Biochemist: The target is a DUF3263 domain-containing protein from Nocardioides, and the binder is a 91-residue minibinder.

Target sequence: MVDLSPRDRELLTVEREWWKYADAKDAAIRERLGLTPETYYRALSEIIDLPGALAHDPLLVKRLRRQRQARQRQRQEGRLGRFGGPTGH

Starting binder: SRIAELQQESAELEKENEHIAARKQALWKAIETGEVTPEVEALVEEAEKASGVELSGKAALEFALDFFKDAFEANDVKIDKKEDEIEALQQ

The predicted pose of the binder on its target:
């Protein structure tokens, strides 16, 4: 089983606790991780496909995979042109 | 159809979790700032009544936050089971 890097675990932690930052998540991403939001979400999409991510936090990873699939279906049926995290907008 | 029903039920649970997330955020802000609004007081009361406990101060806030974290996760488990059923029906 390939373990997640400390960096990958930190991204998953920020995403799991997104509700702490909801109205300032982009700023928290920049301050805590040193990433742009675009880079953060791209990295997150790659991380949740790792076997180590599923083993680390299976419920979170399954939720994020569901949300990604839902956005892909919407893109095929129509163009939304948006990417977002699980902030519940 | 059964798949459509499961998708609808899953969507309703996702929406409920959006509301629960807002409750968790309000409780987190109260813990962080020390400011307790009437909204936060109501959330603490709801969690204490549902659990049969009575706490005070920061402990009550932390208990309420954990209560809503558990509710969020319980809904995620239900959603995951419904998505598994959908997958099985599509085979």
């Amino acid at each position: 089983m390939v373990d997640l890097s400390p960096r990958d675990r930190e991204l998953l932690t920020v995403e799991r606790e997104w509700w702490k930052y909801a109205d300032a998540k982009d700023a928290a991403i920049r301050e805590r991780l040193g990433l742009t939001p675009e880079t953060y979400y791209r990295a997150l999409s790659e991380i949740i496909d790792l076997p180590g991510a599923l083993a680390h936090d299976p419920l979170l990873v399954k939720r994020l995979r569901r949300q990604r699939q839902a956005r892909q279906r919407q893109r095929q049926e129509g163009r939304l042109g948006r990417f977002g995290g699980p902030t519940g907008h | 159809s059964r798949i459509a029903e499961l998708q609808q039920e899953s969507a309703e649970l996702e929406k409920e979790n959006e509301h629960i997330a807002a409750r968790k955020q309000a409780l987190w802000k109260a813990i962080e700032t020390g400011e307790v609004t009437p909204e936060v007081e109501a959330l603490v009361e709801e969690a204490e009544k549902a659990s049969g406990v009575e706490l005070s101060g920061k402990a009550a806030l932390e208990f309420a936050l954990d209560f809503f974290k558990d509710a969020f996760e319980a809904n995620d488990v239900k959603i995951d089971k419904k998505e598994d059923e959908i997958e099985a029906l599509q085979q």

Where is the site?

Structural biologist: It spans the target's helical residues W18, W19, K20, L59, K62, R63 and R66, plus loop residues A22 and D23, and faces binder helices 1 and 3. All structures and binding changes here are computed, not measured.

Biochemist: Does the W28H+E73L variant bind more tightly than the starting binder?

Structural biologist: No, predicted binding is far weaker. Originally, W28 in helix 1 rests against target W19 and K20, and E73 in helix 3 against target L59. The variant has no reliable placement, so neither mutation can be singled out.

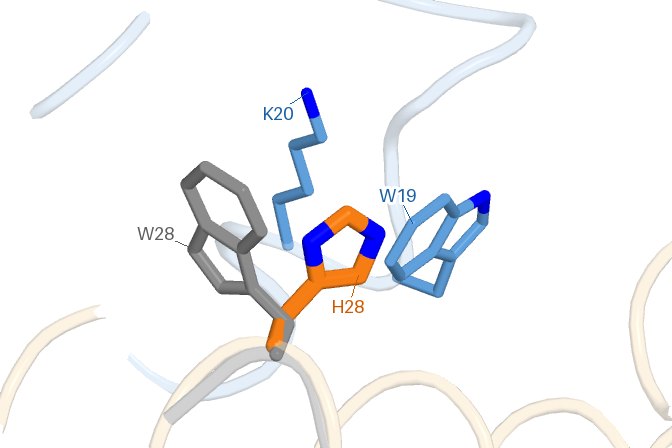
W28H beside target W19 and K20, overlaid on the earlier pose, with the old side chain gray, the new orange and target residues blue. Dashes in these pictures mark polar contacts in a single prediction; the text goes by what most predictions agree on, which may be fewer bonds.

Biochemist: Is K24P+A88K worse at binding?

Structural biologist: No, it is predicted to be far better, and becomes the parent sequence. In helix 1, K24 touches only target W19, whereas proline also reaches W18; its compact ring plausibly suits these aromatic surfaces. The binder shifts, bringing its F72 against target W18 and its D76 against R63. Position 88 makes no lasting contact either way, suggesting proline matters more.

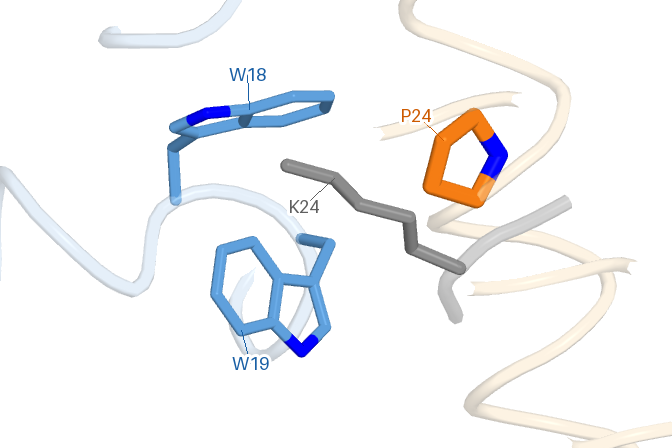
K24P beside target W18 and W19.

Biochemist: After W28F+F72K, does binding go down?

Structural biologist: Yes, steeply in the prediction, with no dependable pose. Position 28 stays aromatic, but helix 3 loses the F72 ring lying against target W18 and R63. A positive lysine beside that arginine may be unfavorable.

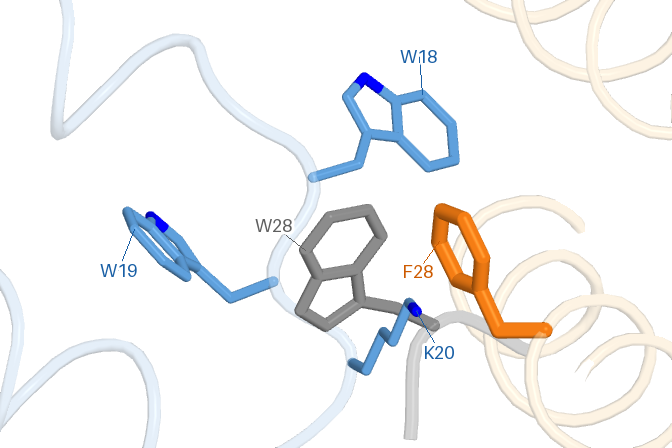
W28F beside target W18, W19 and K20.

Biochemist: Would Q25S+F72I+I79V lose grip?

Structural biologist: Yes, its modelled grip loosens. In helix 1, serine only grazes target W18, W19 and A22, which glutamine covers. I72 keeps target W18 but trades R63 for P86, while V79 still meets R66. The smaller side chains probably fill the interface less well.

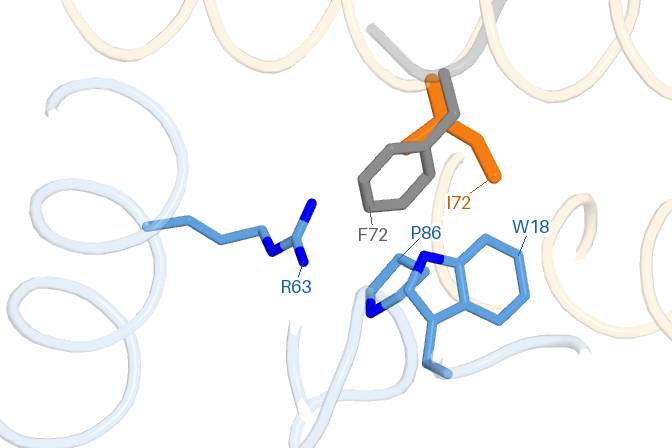
F72I with target W18, R63 and P86.

Biochemist: How does A21G+P24M look?

Structural biologist: Very poor; predicted binding deteriorates sharply. Methionine retains proline's contacts with target W18 and W19, but glycine, lacking alanine's methyl group, hardly reaches W18. It may also destabilize helix 1.

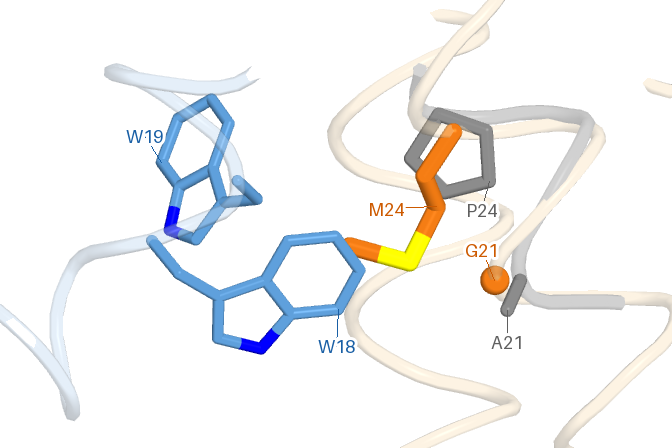
A21G+P24M beside target W18 and W19, with the old binder overlaid on the new pose.

Biochemist: Does K69H+D84F bind more tightly?

Structural biologist: No, computed binding is essentially unchanged, so the parent sequence stays. In helix 3, histidine keeps lysine's contact with target W19, adds W18 and hydrogen-bonds to R16. F84 loses aspartate's glancing contact with target K62. The added contacts bring no evident net benefit.

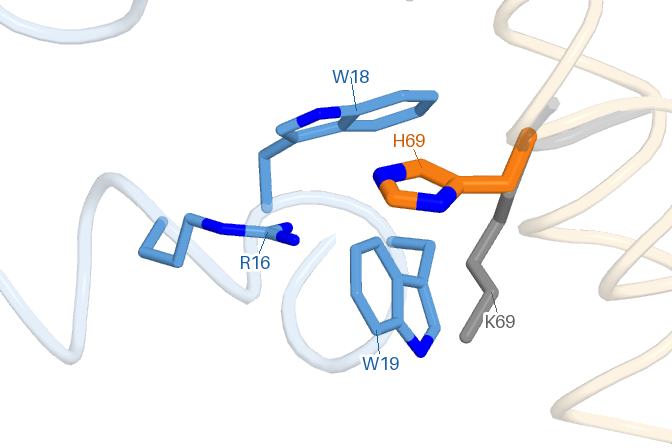
K69H with target R16, W18 and W19.

Biochemist: Is E73L+D80N worse?

Structural biologist: No, it is predicted to be better, and is the new parent sequence. In helix 3, E73 only brushes target R16 and L59, while leucine settles against L59, a natural hydrophobic pairing. N80 gives up aspartate's salt bridge to target K62 but stays against it and hydrogen-bonds to R66. Binder Q25 also gains a hydrogen bond to the target's W18 backbone. Either mutation could be responsible.

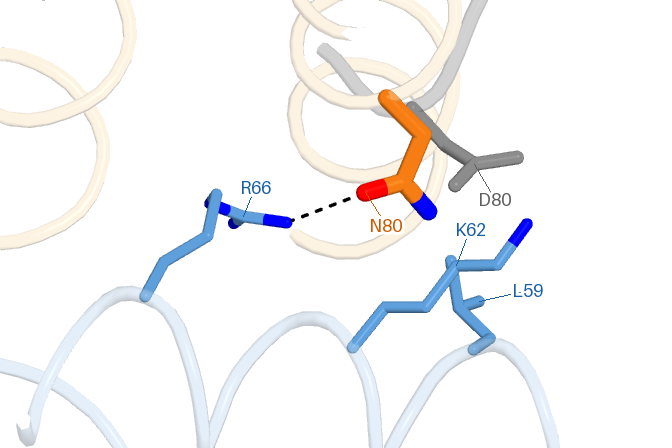
D80N with target L59, K62 and R66.

Biochemist: After Q25I+W28H+E32Q, does binding go down?

Structural biologist: No, predicted binding goes up, and all three helix 1 mutations join the parent sequence. I25 loses that hydrogen bond but still covers target W18, W19 and A22, plausibly suiting this nonpolar patch better. H28 keeps tryptophan's contacts with target W19 and K20, and position 32 has no persistent contact. W28H and E73L now coexist, so their earlier result apparently depends on the surrounding sequence.

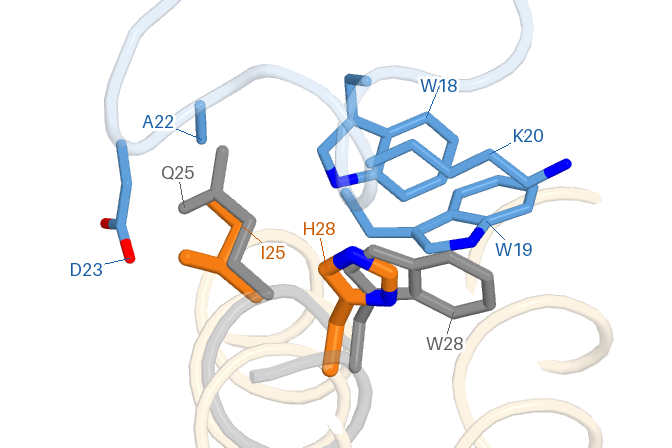
Q25I+W28H with target W18, W19, K20, A22 and D23.

Biochemist: Would F72E+D76W lose grip?

Structural biologist: Yes, its predicted grip loosens drastically, leaving no trustworthy pose. In the parent sequence, F72 lies against target W18 and R63, while D76 in helix 3 touches L59 and forms salt bridges with R63 and R66. Putting charge in the aromatic position and bulk in the acidic one probably mismatches both.

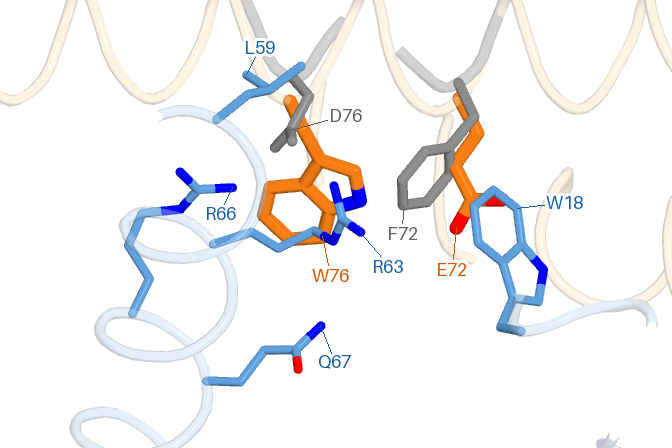
F72E+D76W overlaid on the earlier pose, with target W18, L59, R63, R66 and Q67.

Biochemist: How does D76G+E83R look?

Structural biologist: Very poor in the prediction, and the binder cannot be placed reliably. Glycine removes the carboxylate bridging both target arginines. Further along helix 3, E83 lies against target R66, which an arginine would likely repel.

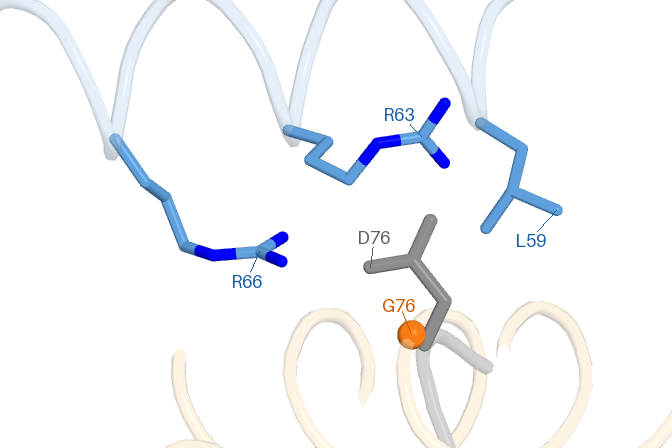
D76G overlaid on the earlier pose, with target L59, R63 and R66.

Biochemist: Does H28W+N80D bind more tightly?

Structural biologist: No, predicted binding is about the same, and the parent sequence stands. Tryptophan meets target W19 and K20 just as histidine does. D80 recovers the salt bridge to target K62 but loses the hydrogen bond to R66. This hints that L73 and I25 drive the earlier gains, although the two reversions could offset each other.

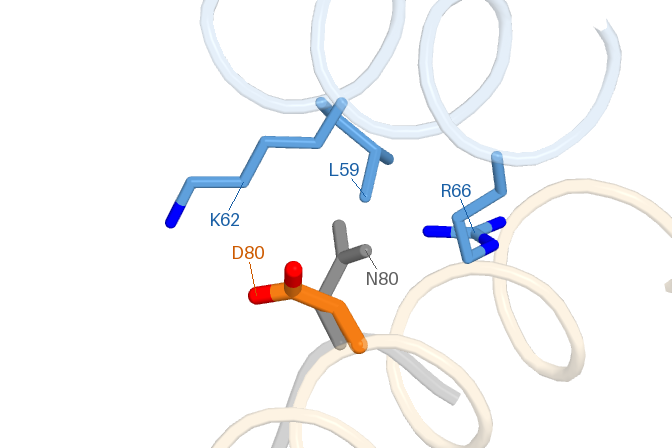
N80D with target L59, K62 and R66.

Biochemist: Is P24L+I25T worse?

Structural biologist: Yes, the prediction is far worse. Leucine touches target W19 as proline does, but the smaller, polar threonine loses isoleucine's hold on W18, W19 and A22. Binder H28 gains a hydrogen bond to the target's K20 backbone, yet the parent sequence's backbone hydrogen bond from A21 to target W18 disappears. Binder L65 and F72 also leave target W19 and W18, respectively, suggesting a poorer fit around both tryptophans.

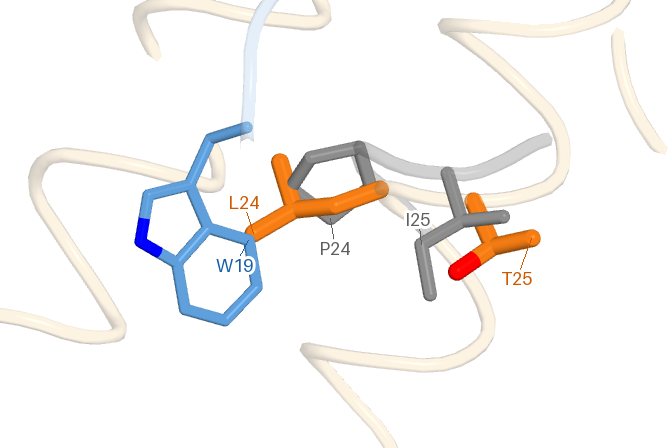
P24L+I25T beside target W19, with the old binder overlaid on the new pose.

Biochemist: After E14M+P24M+H28F, does binding go down?

Structural biologist: Yes, it falls in the prediction. In helix 1, neutral M14 forfeits glutamate's salt bridge to target R66. M24 adds target W18 to its W19 contact, and F28 keeps W19 and K20. Binder K29 gains a salt bridge to target D23 and L73 closes on L59, but A21 loses its hydrogen bond. The lost polar interactions may outweigh the gains.

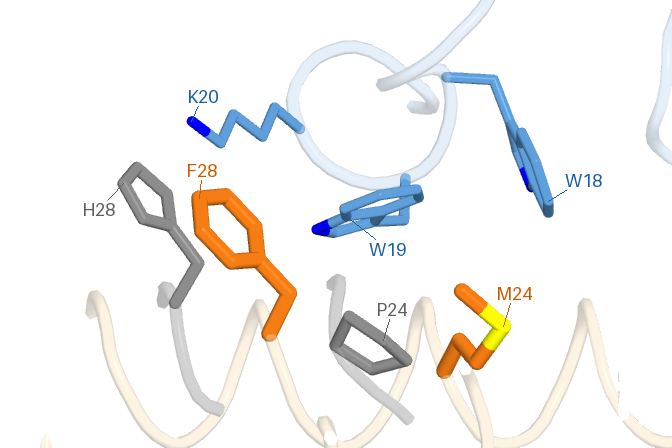
P24M+H28F with target W18, W19 and K20.

Biochemist: Would P24K+N80Q lose grip?

Structural biologist: Yes, its modelled grip loosens greatly. Local contacts don't explain it: K24 still touches target W19, and Q80 keeps K62 and the hydrogen bond to R66. However, binder A21 and F72 lose their interactions with target W18, so proline may help seat the binder.

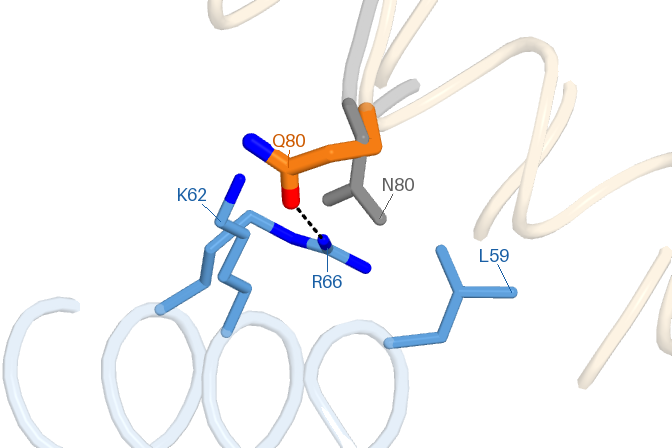
N80Q with target L59, K62 and R66.

Biochemist: How does A21H+I79E look?

Structural biologist: Very poor; predicted binding drops sharply, with no credible pose. Histidine may crowd target W18 where A21 forms its backbone hydrogen bond. In helix 3, glutamate replaces the isoleucine lying against target R66, and any charge attraction apparently cannot rescue the pair.

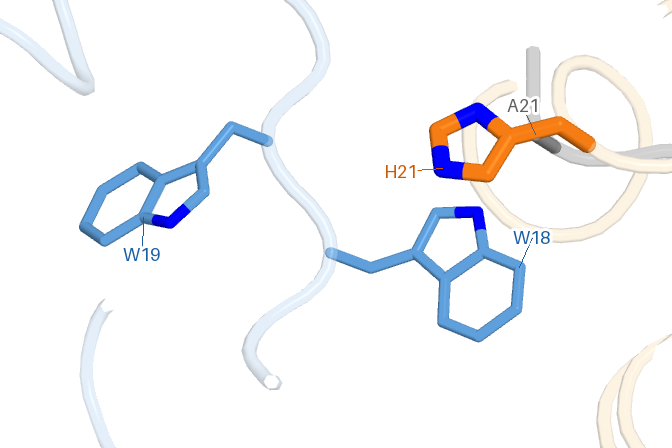
A21H beside target W18 and W19.

Biochemist: Does P24I+F72V+L73D bind more tightly?

Structural biologist: No, predicted binding is far weaker. I24 adds target W18 to its W19 contact, and D73, unlike the lightly touching leucine, presses on L59 and forms a salt bridge with R16. But V72 loses target W18 and scarcely reaches R63. Binder A21 loses its hydrogen bond, and I25 and L65 leave target W19, so disrupted packing around the tryptophans seems the likeliest cause.

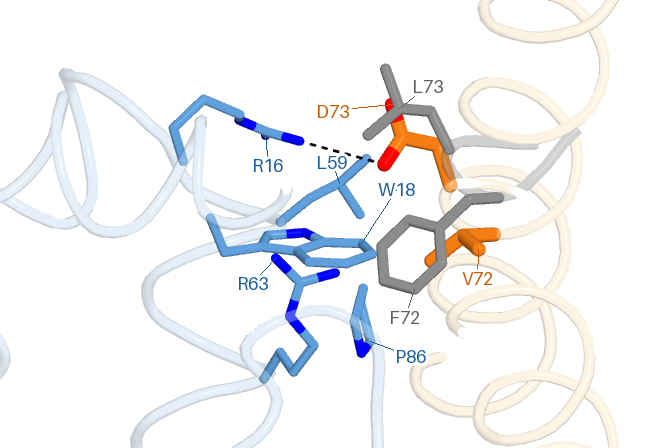
F72V+L73D with target R16, W18, L59, R63 and P86.

Biochemist: Which design is best overall?

Structural biologist: The one carrying K24P+Q25I+W28H+E32Q+E73L+D80N+A88K. It is predicted to bind far better than the start, with a confidently modelled interface.

Final binder: SRIAELQQESAELEKENEHIAARPIALHKAIQTGEVTPEVEALVEEAEKASGVELSGKAALEFALDFFKDAFLANDVKINKKEDEIEKLQQ

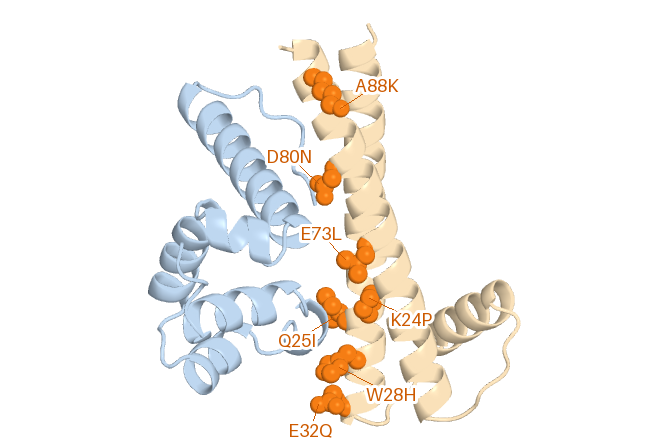
The final complex, with the target pale blue, the binder pale orange and side chains differing from the start as orange spheres.

Biochemist: What does this target want from a binder?

Structural biologist: Around target W18 and W19, the predictions favor a snug, largely nonpolar binder surface: small A21, proline at 24, hydrophobic I25 and aromatic F72, supported by L65 and K69. Position 28 accommodates histidine or tryptophan.

At the target's basic patch, they favor acidic D76 pairing with R63 and R66, and E14 and E83 near R66. Binder I79 lies against R66 too, and asparagine or aspartate at 80 meets K62. Binder V77, and more loosely L73, cover target L59.

Since mutations always come in combinations, these individual preferences are inferences. The predictions argue against replacing P24, F72 or D76, putting glycine or a bulky residue at 21, using small polar residues at 25, or bringing positive charge near the target's arginines.